Burying a charged side chain costs it its water, and a binder has to repay that with well-placed polar partners while still covering the greasy surface next door. That is the problem at this site on UPF0235 protein A2X99_01575, from an unclassified deltaproteobacterium, where two helical stretches and nearby loops mix acidic, basic and hydrophobic residues. The binder is an antibody Fv. All structures and binding changes here come from computer prediction, with nothing measured at the bench.

Target sequence: MNRKSSSSSQNNPLPFIEETPKGVFIRVRLQPRSSKNAVEGVQENSLKIKLTAPPVEGEANRALIEFLSDILGIRKTALSIDSGTKSREKRVKVEGLGVKDIAQRLSVALNLD

Starting Fv: VH: EVQLQESGPGLVQPSQSLSITCTVSGFSLSDFWTHWVRQSPGKGLEWLGVIYGSGRILYNAAFISRLSISKDNSKSQVFFKMNSLQTNDTAIYFCVRKDGDGFVLDYWGQGTLVTVSA VL: DVLMTQTPLSLPVSLGDQASISCRSSQTNIFLLFINPLEWYLQKPGQSPKLLIYKASNRASGVPDRFSGSGSGTDFTLKISRVEAADLGVYYCFQNLFNLLTFGGGTKLEIK

Here is the predicted structure of the unmutated complex.
Amino acid sequence: MNRKSSSSSQNNPLPFIEETPKGVFIRVRLQPRSSKNAVEGVQENSLKIKLTAPPVEGEANRALIEFLSDILGIRKTALSIDSGTKSREKRVKVEGLGVKDIAQRLSVALNLD
Amino acid sequence: EVQLQESGPGLVQPSQSLSITCTVSGFSLSDFWTHWVRQSPGKGLEWLGVIYGSGRILYNAAFISRLSISKDNSKSQVFFKMNSLQTNDTAIYFCVRKDGDGFVLDYWGQGTLVTVSA
Amino acid sequence: DVLMTQTPLSLPVSLGDQASISCRSSQTNIFLLFINPLEWYLQKPGQSPKLLIYKASNRASGVPDRFSGSGSGTDFTLKISRVEAADLGVYYCFQNLFNLLTFGGGTKLEIK
């Protein structure tokens, strides 16, 4: 693999995080109306996230940003939904953290589940 | 200006519970994570758990069955409780702030010595 | 369970010497090879630990450039190019990863 493709590189153990010329992104698959907010694991190159929020576009998106802000330890304004605003499959842009920083902070959350 | 201060019982008997209060100043508990670390005599440092700014908690697996962490943001206090103490739980207990920007343990309390002795 | 092994346990030096402290993680997880989440702390006598190095090689604010960290994966080194009296104390490495937040056993830097 090379870095110019949109696919994860073979040396990236976290295929749901991608570094591109436009920034660093997390691919997410949401499971709304869950019993709690949690990282469930990795499924099909996406980070699976359970949210208590209902499957209403604005509420799920806000809850996702709040959840990621909490577990990454960064401000909500450093996070934005780049694509998939109307989909359970979302691409979240992360400002101010590199791939390794995101991996480190998400790895702690993964261990909680 | 940032300070953390632990207040604990000093001496505890085996099988009893330990309660420590960490009082913080110069920052808001809702903005920072608070870790608990202990230092045993003749041993090194041991991480025990963390409470997030949001109130989410993560425990060291070795302690999860007997440890609880909580906080009151309005009082600027973090609470540490550990049950079923044994003599090998004798240690200095620290509360420690984790900086979100650097993701490091940047401010430590001075520690409180807890001795577990019959 | 992950062990962080520091060597040596005691390092006697003369002031002005170079000192070298090693830290090895028993963790074989591929995240260690990728992330380098290793920190170094100094605990001076009678004080709480203080951060020196994070992400294996980055100096914390206010830390002199005579301190340098290196390494990746499972093997890490802290070097002090010219030891001063203020550098004496116990050095701890710390793995900041995966709910495996683990300190090394410590290295006491002392005058021989």

Binder residues carry H: for the heavy chain or L: for the light chain, and target residues have no prefix. Numbering is sequential along each chain rather than by an antibody scheme.

At the start, CDR-H1 and CDR-H2 meet the helix around Asp70, while CDR-H3 and the light chain lie along the helix running from Val99 to Ala109. CDR-L1 also reaches the loop at Pro13 and Leu14. Each trial is made on the running best and compared with it.

## Trial 1: H:Arg56Ile and H:Gly100Asn

This pair underperforms the starting design in silico by a wide margin. H:Arg56, in CDR-H2, lies against Phe67 and forms a salt bridge with Asp70, while the backbone of H:Gly100, in CDR-H3, hydrogen-bonds to Arg105. The variant cannot be placed reliably, so its contacts are unknown. Isoleucine cannot form the salt bridge, and asparagine may disturb a turn suited to glycine, but the two effects cannot be separated.

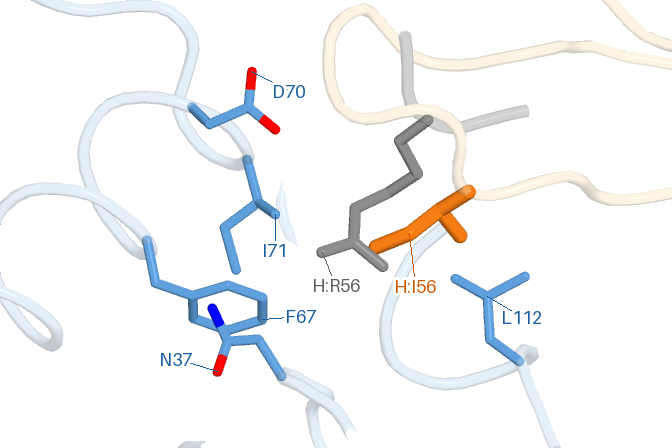
H:Arg56Ile near Phe67, Asp70 and Ile71, with the old side chain in gray, the new one in orange and target residues in blue. Only one of the repeated predictions is pictured each time, with dashes for its possible hydrogen bonds; the description keeps to bonds found in a majority of the models.

## Trial 2: H:Leu58Ile and H:Phe103His

Computed binding goes down sharply with these changes. H:Leu58, in CDR-H2, only grazes Val108, whereas H:Phe103, in CDR-H3, rests against Gln104 and Arg105. Again no dependable complex emerges. A smaller, more polar ring may cover those long side chains less well, though the altered branching at H:58 could also contribute.

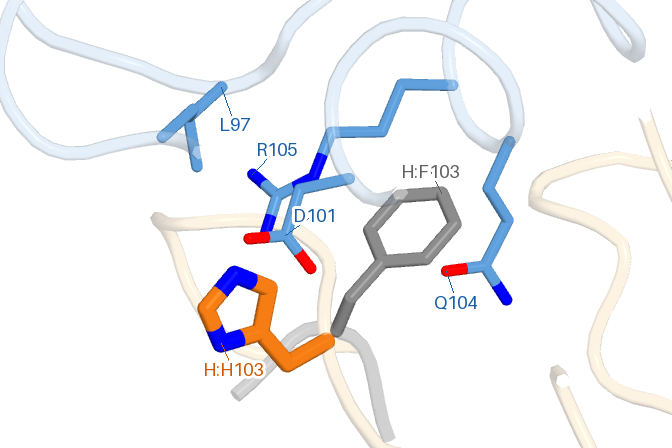
H:Phe103His beside Asp101, Gln104 and Arg105, with the variant laid onto the earlier design's pose.

## Trial 3: H:Phe103Thr and L:Ile35Leu

Predicted affinity is far lower for this combination. The original side chains flank Gln104, with H:Phe103 also touching Arg105 and L:Ile35, in CDR-L1, also touching Ala103. The variant's position on the target is uncertain. Threonine, like histidine, offers less hydrophobic surface than phenylalanine, which suggests a shared cause, but neither is tested alone. The starting design remains the running best.

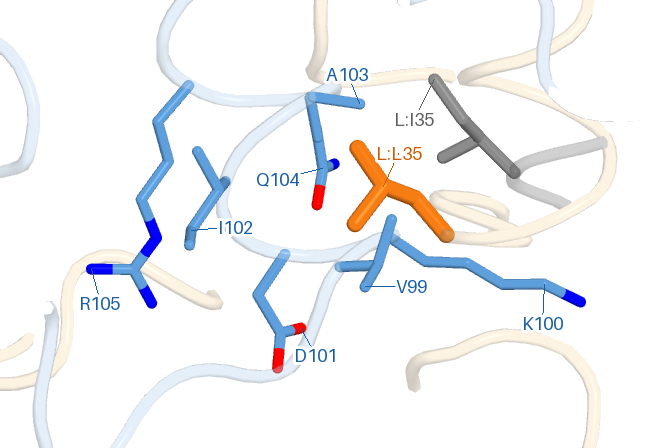
L:Ile35Leu near Lys100, Ala103 and Gln104, with the variant laid onto the earlier design's pose.

## Trial 4: H:Gly53Arg

With this single change in CDR-H2, computed binding goes up greatly, and the variant becomes the running best. The glycine has no consistent contact with the target. The arginine hydrogen-bonds to the backbones of Ser69 and Ile74 and to the Ser69 side chain, and lies over Gly73.

This is where the target's helix ends, and the last turn of a helix presents carbonyl oxygens that lack their usual partners. A long, positively charged hydrogen-bond donor suits such a spot, which probably explains the gain.

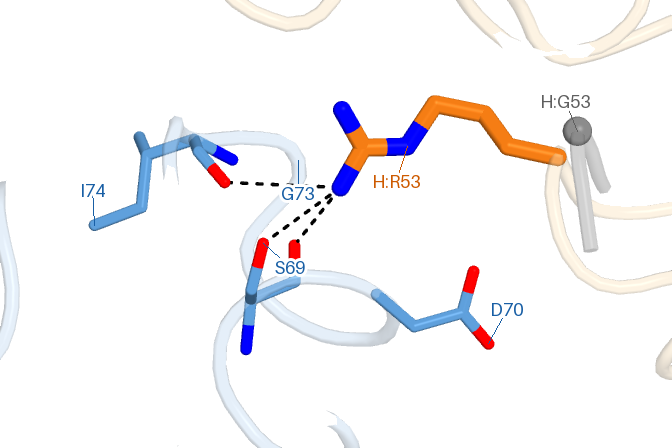
H:Gly53Arg with Ser69, Asp70, Gly73 and Ile74.

## Trial 5: H:Arg56Ile

Made alone on the new running best, this change lowers predicted affinity. H:Arg56 here bridges to Asp70, hydrogen-bonds to the Asn37 backbone and lies against Phe67, Ile71 and Leu112. Isoleucine keeps only the Phe67 contact. H:Arg53 picks up a salt bridge with Asp70, apparently without making up the difference. The position seems to reward both arginine's reach and its polar tip.

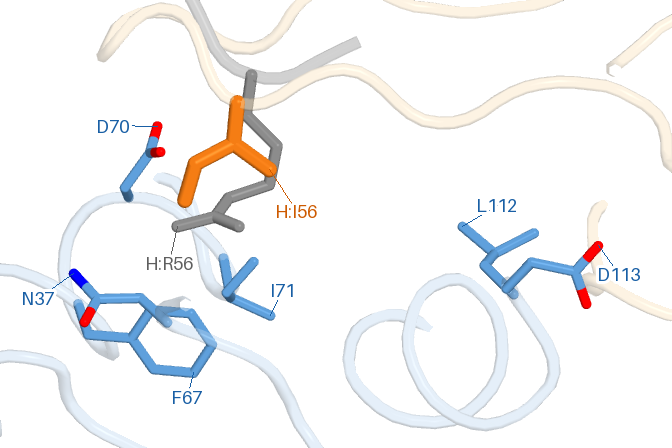
H:Arg56Ile among Asn37, Phe67, Asp70, Ile71 and Leu112.

## Trial 6: H:Arg56Phe and H:Leu58Tyr

The doubly aromatic variant underperforms the running best in silico. H:Phe56 loses the arginine's network and merely brushes Asn37 and Asp70. H:Leu58 sits against Val108 and Leu112 in the running best, but the tyrosine only skims Val108.

Elsewhere, H:Arg53 again bridges to Asp70, H:Trp33 hydrogen-bonds to that residue's backbone, and L:Leu32 reaches Leu110. These additions evidently fall short. Bulk seems no substitute for arginine's chemistry at H:56, although the tyrosine may share the blame.

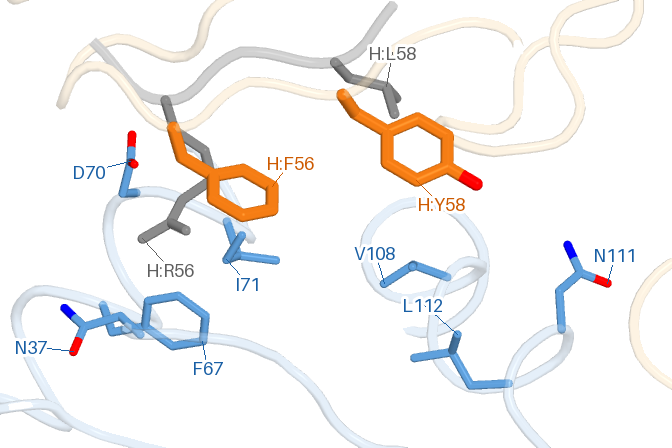
H:Arg56Phe and H:Leu58Tyr near Asn37, Asp70, Val108 and Leu112.

## Trial 7: L:Phe31Ile and L:Ile35Val

Predicted affinity is higher with these two CDR-L1 changes, and both are carried forward. L:Phe31 touches Pro13 and Leu14, while the isoleucine touches Leu14 and Leu112. L:Val35 preserves the contacts with Ala103 and Gln104, and its neighbour L:Phe34 gains one with Ala103.

Smaller hydrophobic side chains may let the loop settle more closely. Valine also retains the beta branch that leucine removes in trial 3, but with paired changes in both trials, that link is tentative.

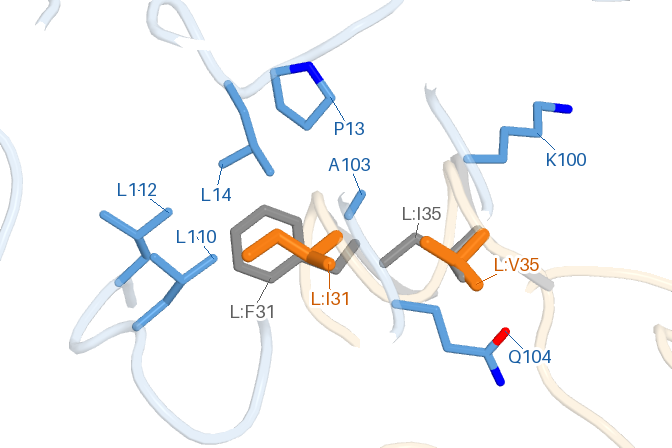
L:Phe31Ile and L:Ile35Val with Pro13, Leu14, Ala103, Gln104 and Leu112.

## Trial 8: H:Thr34Val and L:Phe34Leu

Here computed binding goes down. Neither threonine nor valine at H:34, in CDR-H1, engages the target consistently. L:Phe34, however, spans the target's N-terminal loop and a helix, touching Asn11, Asn12, Pro13, Val99, Lys100 and Ala103. Leucine is left with a hydrogen bond from its backbone to Lys100, and L:Val35 loses Ala103 as well. The missing ring is the likelier cause, though an indirect effect of H:Val34 remains possible.

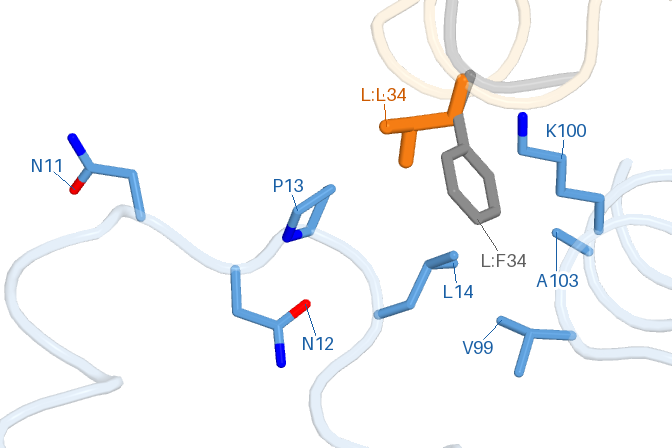
L:Phe34Leu among Asn11, Asn12, Pro13, Val99, Lys100 and Ala103.

## Trial 9: H:Tyr52Lys and H:Leu58Ile

These CDR-H2 changes leave predicted affinity much lower. H:Tyr52 rests against Asp70, and lysine turns that contact into a salt bridge, while H:Ile58 gives up the leucine's contact with Val108.

The neighbours shift too. H:Trp33 loses Leu72, and H:Arg53 loses its bond to the Ser69 backbone and its packing against Gly73, bonding to the Gly73 backbone instead. H:Phe103 gains Asp101 and L:Ile31 regains Pro13. One reading is that a new ion pair cannot pay for a disturbed grip on the helix end. H:Leu58Ile also appears in trial 2, so it is suspect as well.

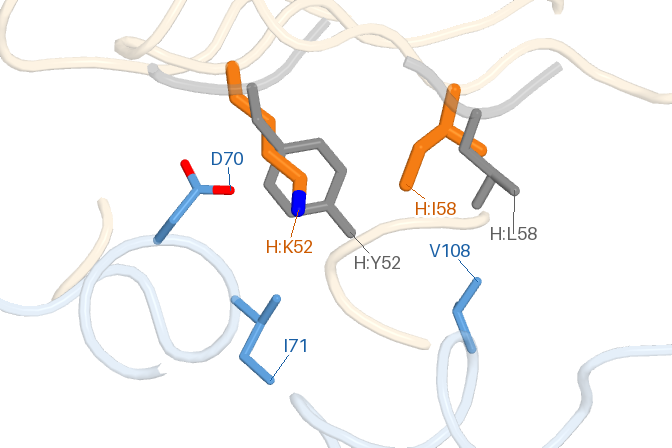
H:Tyr52Lys and H:Leu58Ile near Asp70, Ile71 and Val108.

## Trial 10: L:Leu101Arg

This lone CDR-L3 change sends computed binding steeply down. The leucine has no persistent target contact, and the variant yields no trustworthy pose, so contacts do not explain the result. This end of CDR-L3 usually lies where the heavy and light domains meet, and a long charged side chain might disrupt their packing.

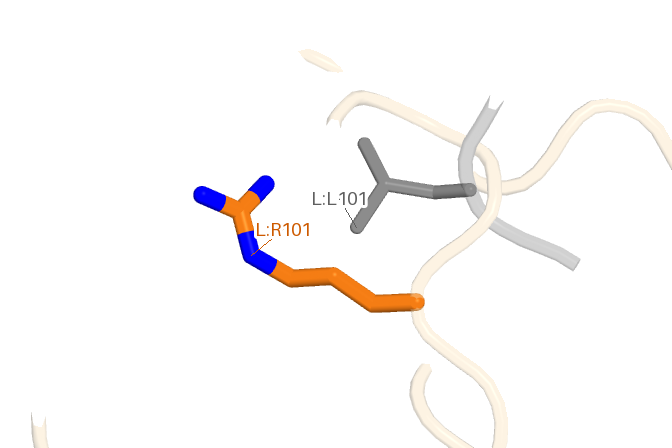
L:Leu101Arg, with no target residue close enough to be drawn.

## Trial 11: H:Gly102Arg and L:Ile30Pro

Predicted affinity is essentially unchanged, and neither change is kept. H:Arg102, in CDR-H3, makes a glancing contact with Arg105 where glycine has no lasting one. Proline in CDR-L1 removes the contact between L:Ile30 and Pro13.

H:Phe103 gains Val108 and L:Val35 trades Ala103 for Lys100, while L:Ile31 loses Leu112 and L:Leu97 loses Gln104. These peripheral contacts may matter little, or the gains and losses may cancel.

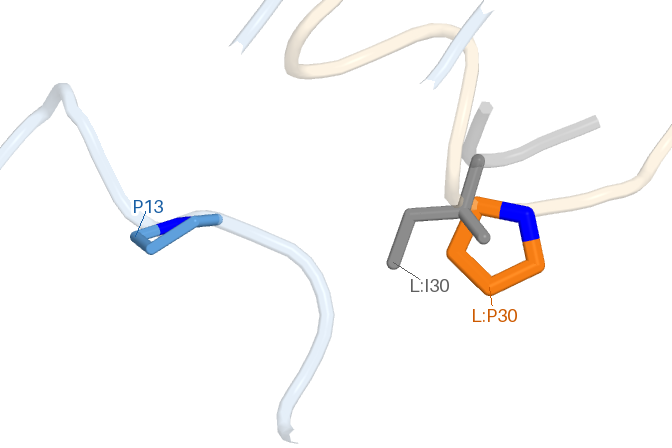
L:Ile30Pro beside Pro13.

## Trial 12: L:Asn96Gln and L:Phe98Leu

This CDR-L3 pair outperforms the running best in silico and takes its place. L:Gln96 keeps the hydrogen bond that the asparagine's backbone makes to Gln104. L:Phe98 by now lies against Val108, whereas the leucine uses its backbone to bond with both the main chain and side chain of Ser107.

Across the interface, H:Tyr52 and H:Arg56 reach Ala109 and the H:Arg53 backbone bonds to Asp70, although L:Ile31 loses Leu112. Removing the ring may let the Fv seat more closely on the helix, but neither change can be credited alone.

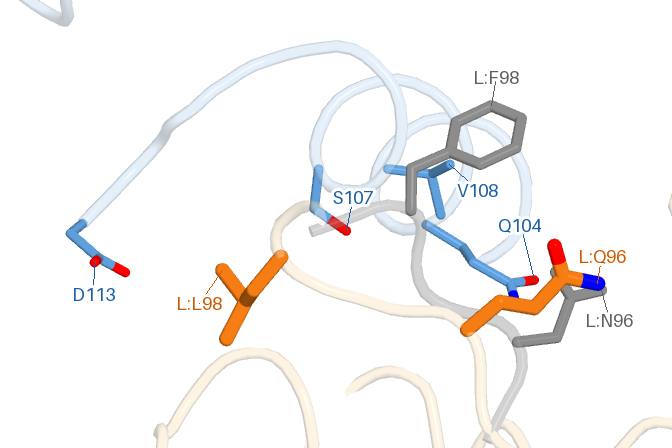
L:Asn96Gln and L:Phe98Leu near Gln104, Ser107 and Val108, with the old binder laid onto the new pose.

## Trial 13: L:Leu101Arg

Repeated on the new running best, this change again underperforms heavily in silico. This time there is a pose to inspect. Arginine presses against Val108, which leucine hardly reaches, but H:Tyr52 loses Ala109, L:Ile30 loses Pro13, and the L:Phe34 backbone loses its bond to Lys100. Losses in both chains fit the idea that a larger residue here shifts the loops around it.

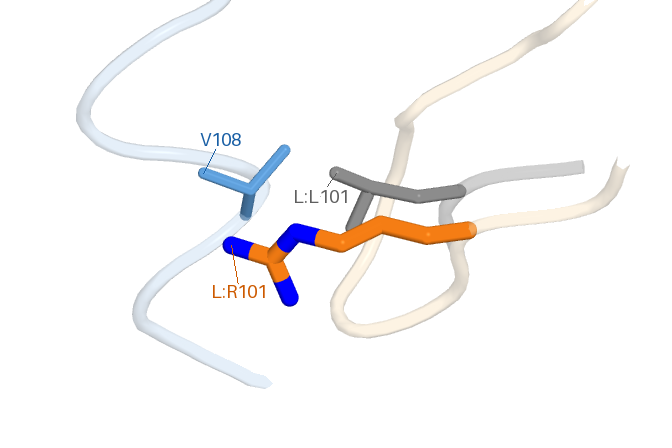
L:Leu101Arg next to Val108.

## Trial 14: H:Arg53Phe and L:Leu101Tyr

Computed binding falls with this pair. H:Phe53 covers Ser69, Asp70 and Gly73 and keeps the backbone bond to Asp70, but its ring cannot replace arginine's hydrogen bonds to Ser69 and Ile74. L:Tyr101 reaches Val108, as arginine does at that position.

H:Tyr52 loses Ile71 and Ala109, and H:Trp33 moves from Leu72 to Ile71. New bonds join H:Arg56 to the Asn37 backbone and L:Asn99 to the Val108 backbone. Both the lost donor and the extra bulk are plausible causes of the decline.

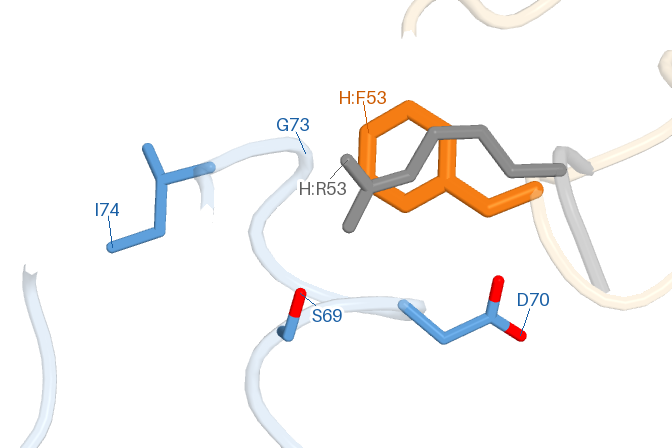
H:Arg53Phe with Ser69, Asp70, Gly73 and Ile74.

## Trial 15: L:Lys55Tyr and L:Leu97His

Predicted affinity is lower with these changes. L:Lys55, in CDR-L2, forms a salt bridge with Asp101, whereas tyrosine hydrogen-bonds to Asp101 and Gln104 and lies against Lys100 and Gln104. In CDR-L3, histidine exchanges the leucine's contact with Gln104 for a hydrogen bond to Ser107.

L:Asn99 gains Asn111, but L:Ile31 loses Pro13, and the backbones of L:Phe34 and L:Gln96 lose their bonds to Lys100 and Gln104. The new side-chain contacts appear to be worth less than the ion pair and close fit they displace.

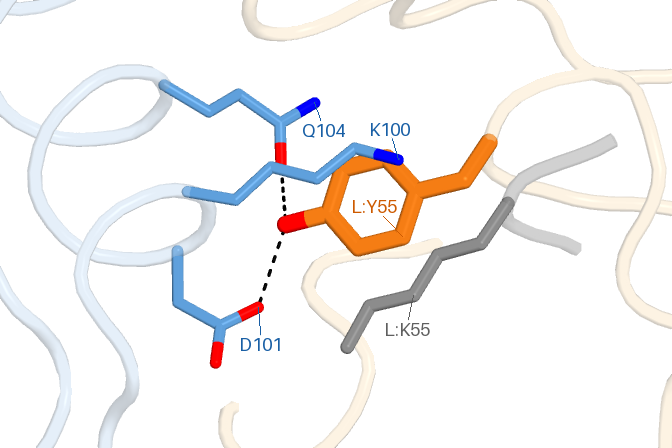
L:Lys55Tyr with Lys100, Asp101 and Gln104.

## The final design and what the site favors

The best design overall comes from trial 12 and carries H:Gly53Arg, L:Phe31Ile, L:Ile35Val, L:Asn96Gln and L:Phe98Leu. Its predicted affinity is far higher than that of the starting Fv, and its interface is modelled with confidence.

Final Fv: VH: EVQLQESGPGLVQPSQSLSITCTVSGFSLSDFWTHWVRQSPGKGLEWLGVIYRSGRILYNAAFISRLSISKDNSKSQVFFKMNSLQTNDTAIYFCVRKDGDGFVLDYWGQGTLVTVSA VL: DVLMTQTPLSLPVSLGDQASISCRSSQTNIILLFVNPLEWYLQKPGQSPKLLIYKASNRASGVPDRFSGSGSGTDFTLKISRVEAADLGVYYCFQQLLNLLTFGGGTKLEIK

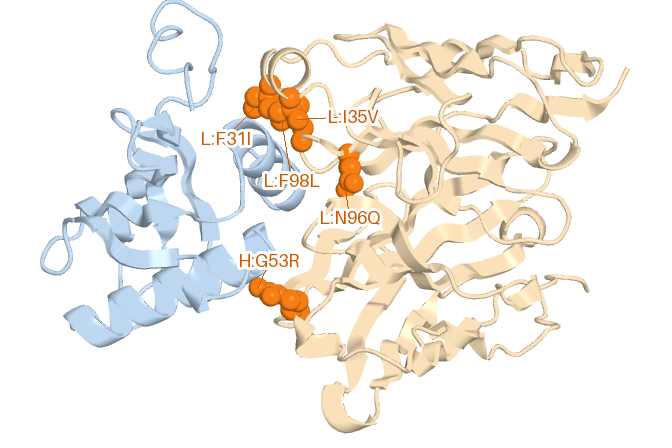
The whole final complex, with the target in pale blue, the binder in pale orange and side chains that differ from the start as orange spheres.

The predictions favor a long hydrogen-bond donor at the helix end around Ser69 and Ile74, and arginine at H:53 is the best-supported gain. H:Trp33, H:Tyr52 and H:Ser54 complete the grip on Asp70 through Gly73. Arginine is also preferred at H:56, although its partners vary and it finishes bonded to the Ala109 backbone.

Along the other helix, they favor keeping aromatic rings at H:103, over Gln104, Arg105 and Val108, and at L:34, between Pro13 and Val99. Compact hydrophobic residues suit L:31, L:35 and L:98, and lysine at L:55 complements Asp101. These preferences are less certain because they come from paired changes. Backbone hydrogen bonds from CDR-H3 to Arg105, and from CDR-L3 to Gln104 and Ser107, hold the loops against this helix.

The predictions argue against arginine, and perhaps any added bulk, at L:101, and against hydrophobic replacements for the arginines at H:53 and H:56. They also advise caution over replacing H:Leu58, or adding a polar contact at the expense of the fit around it.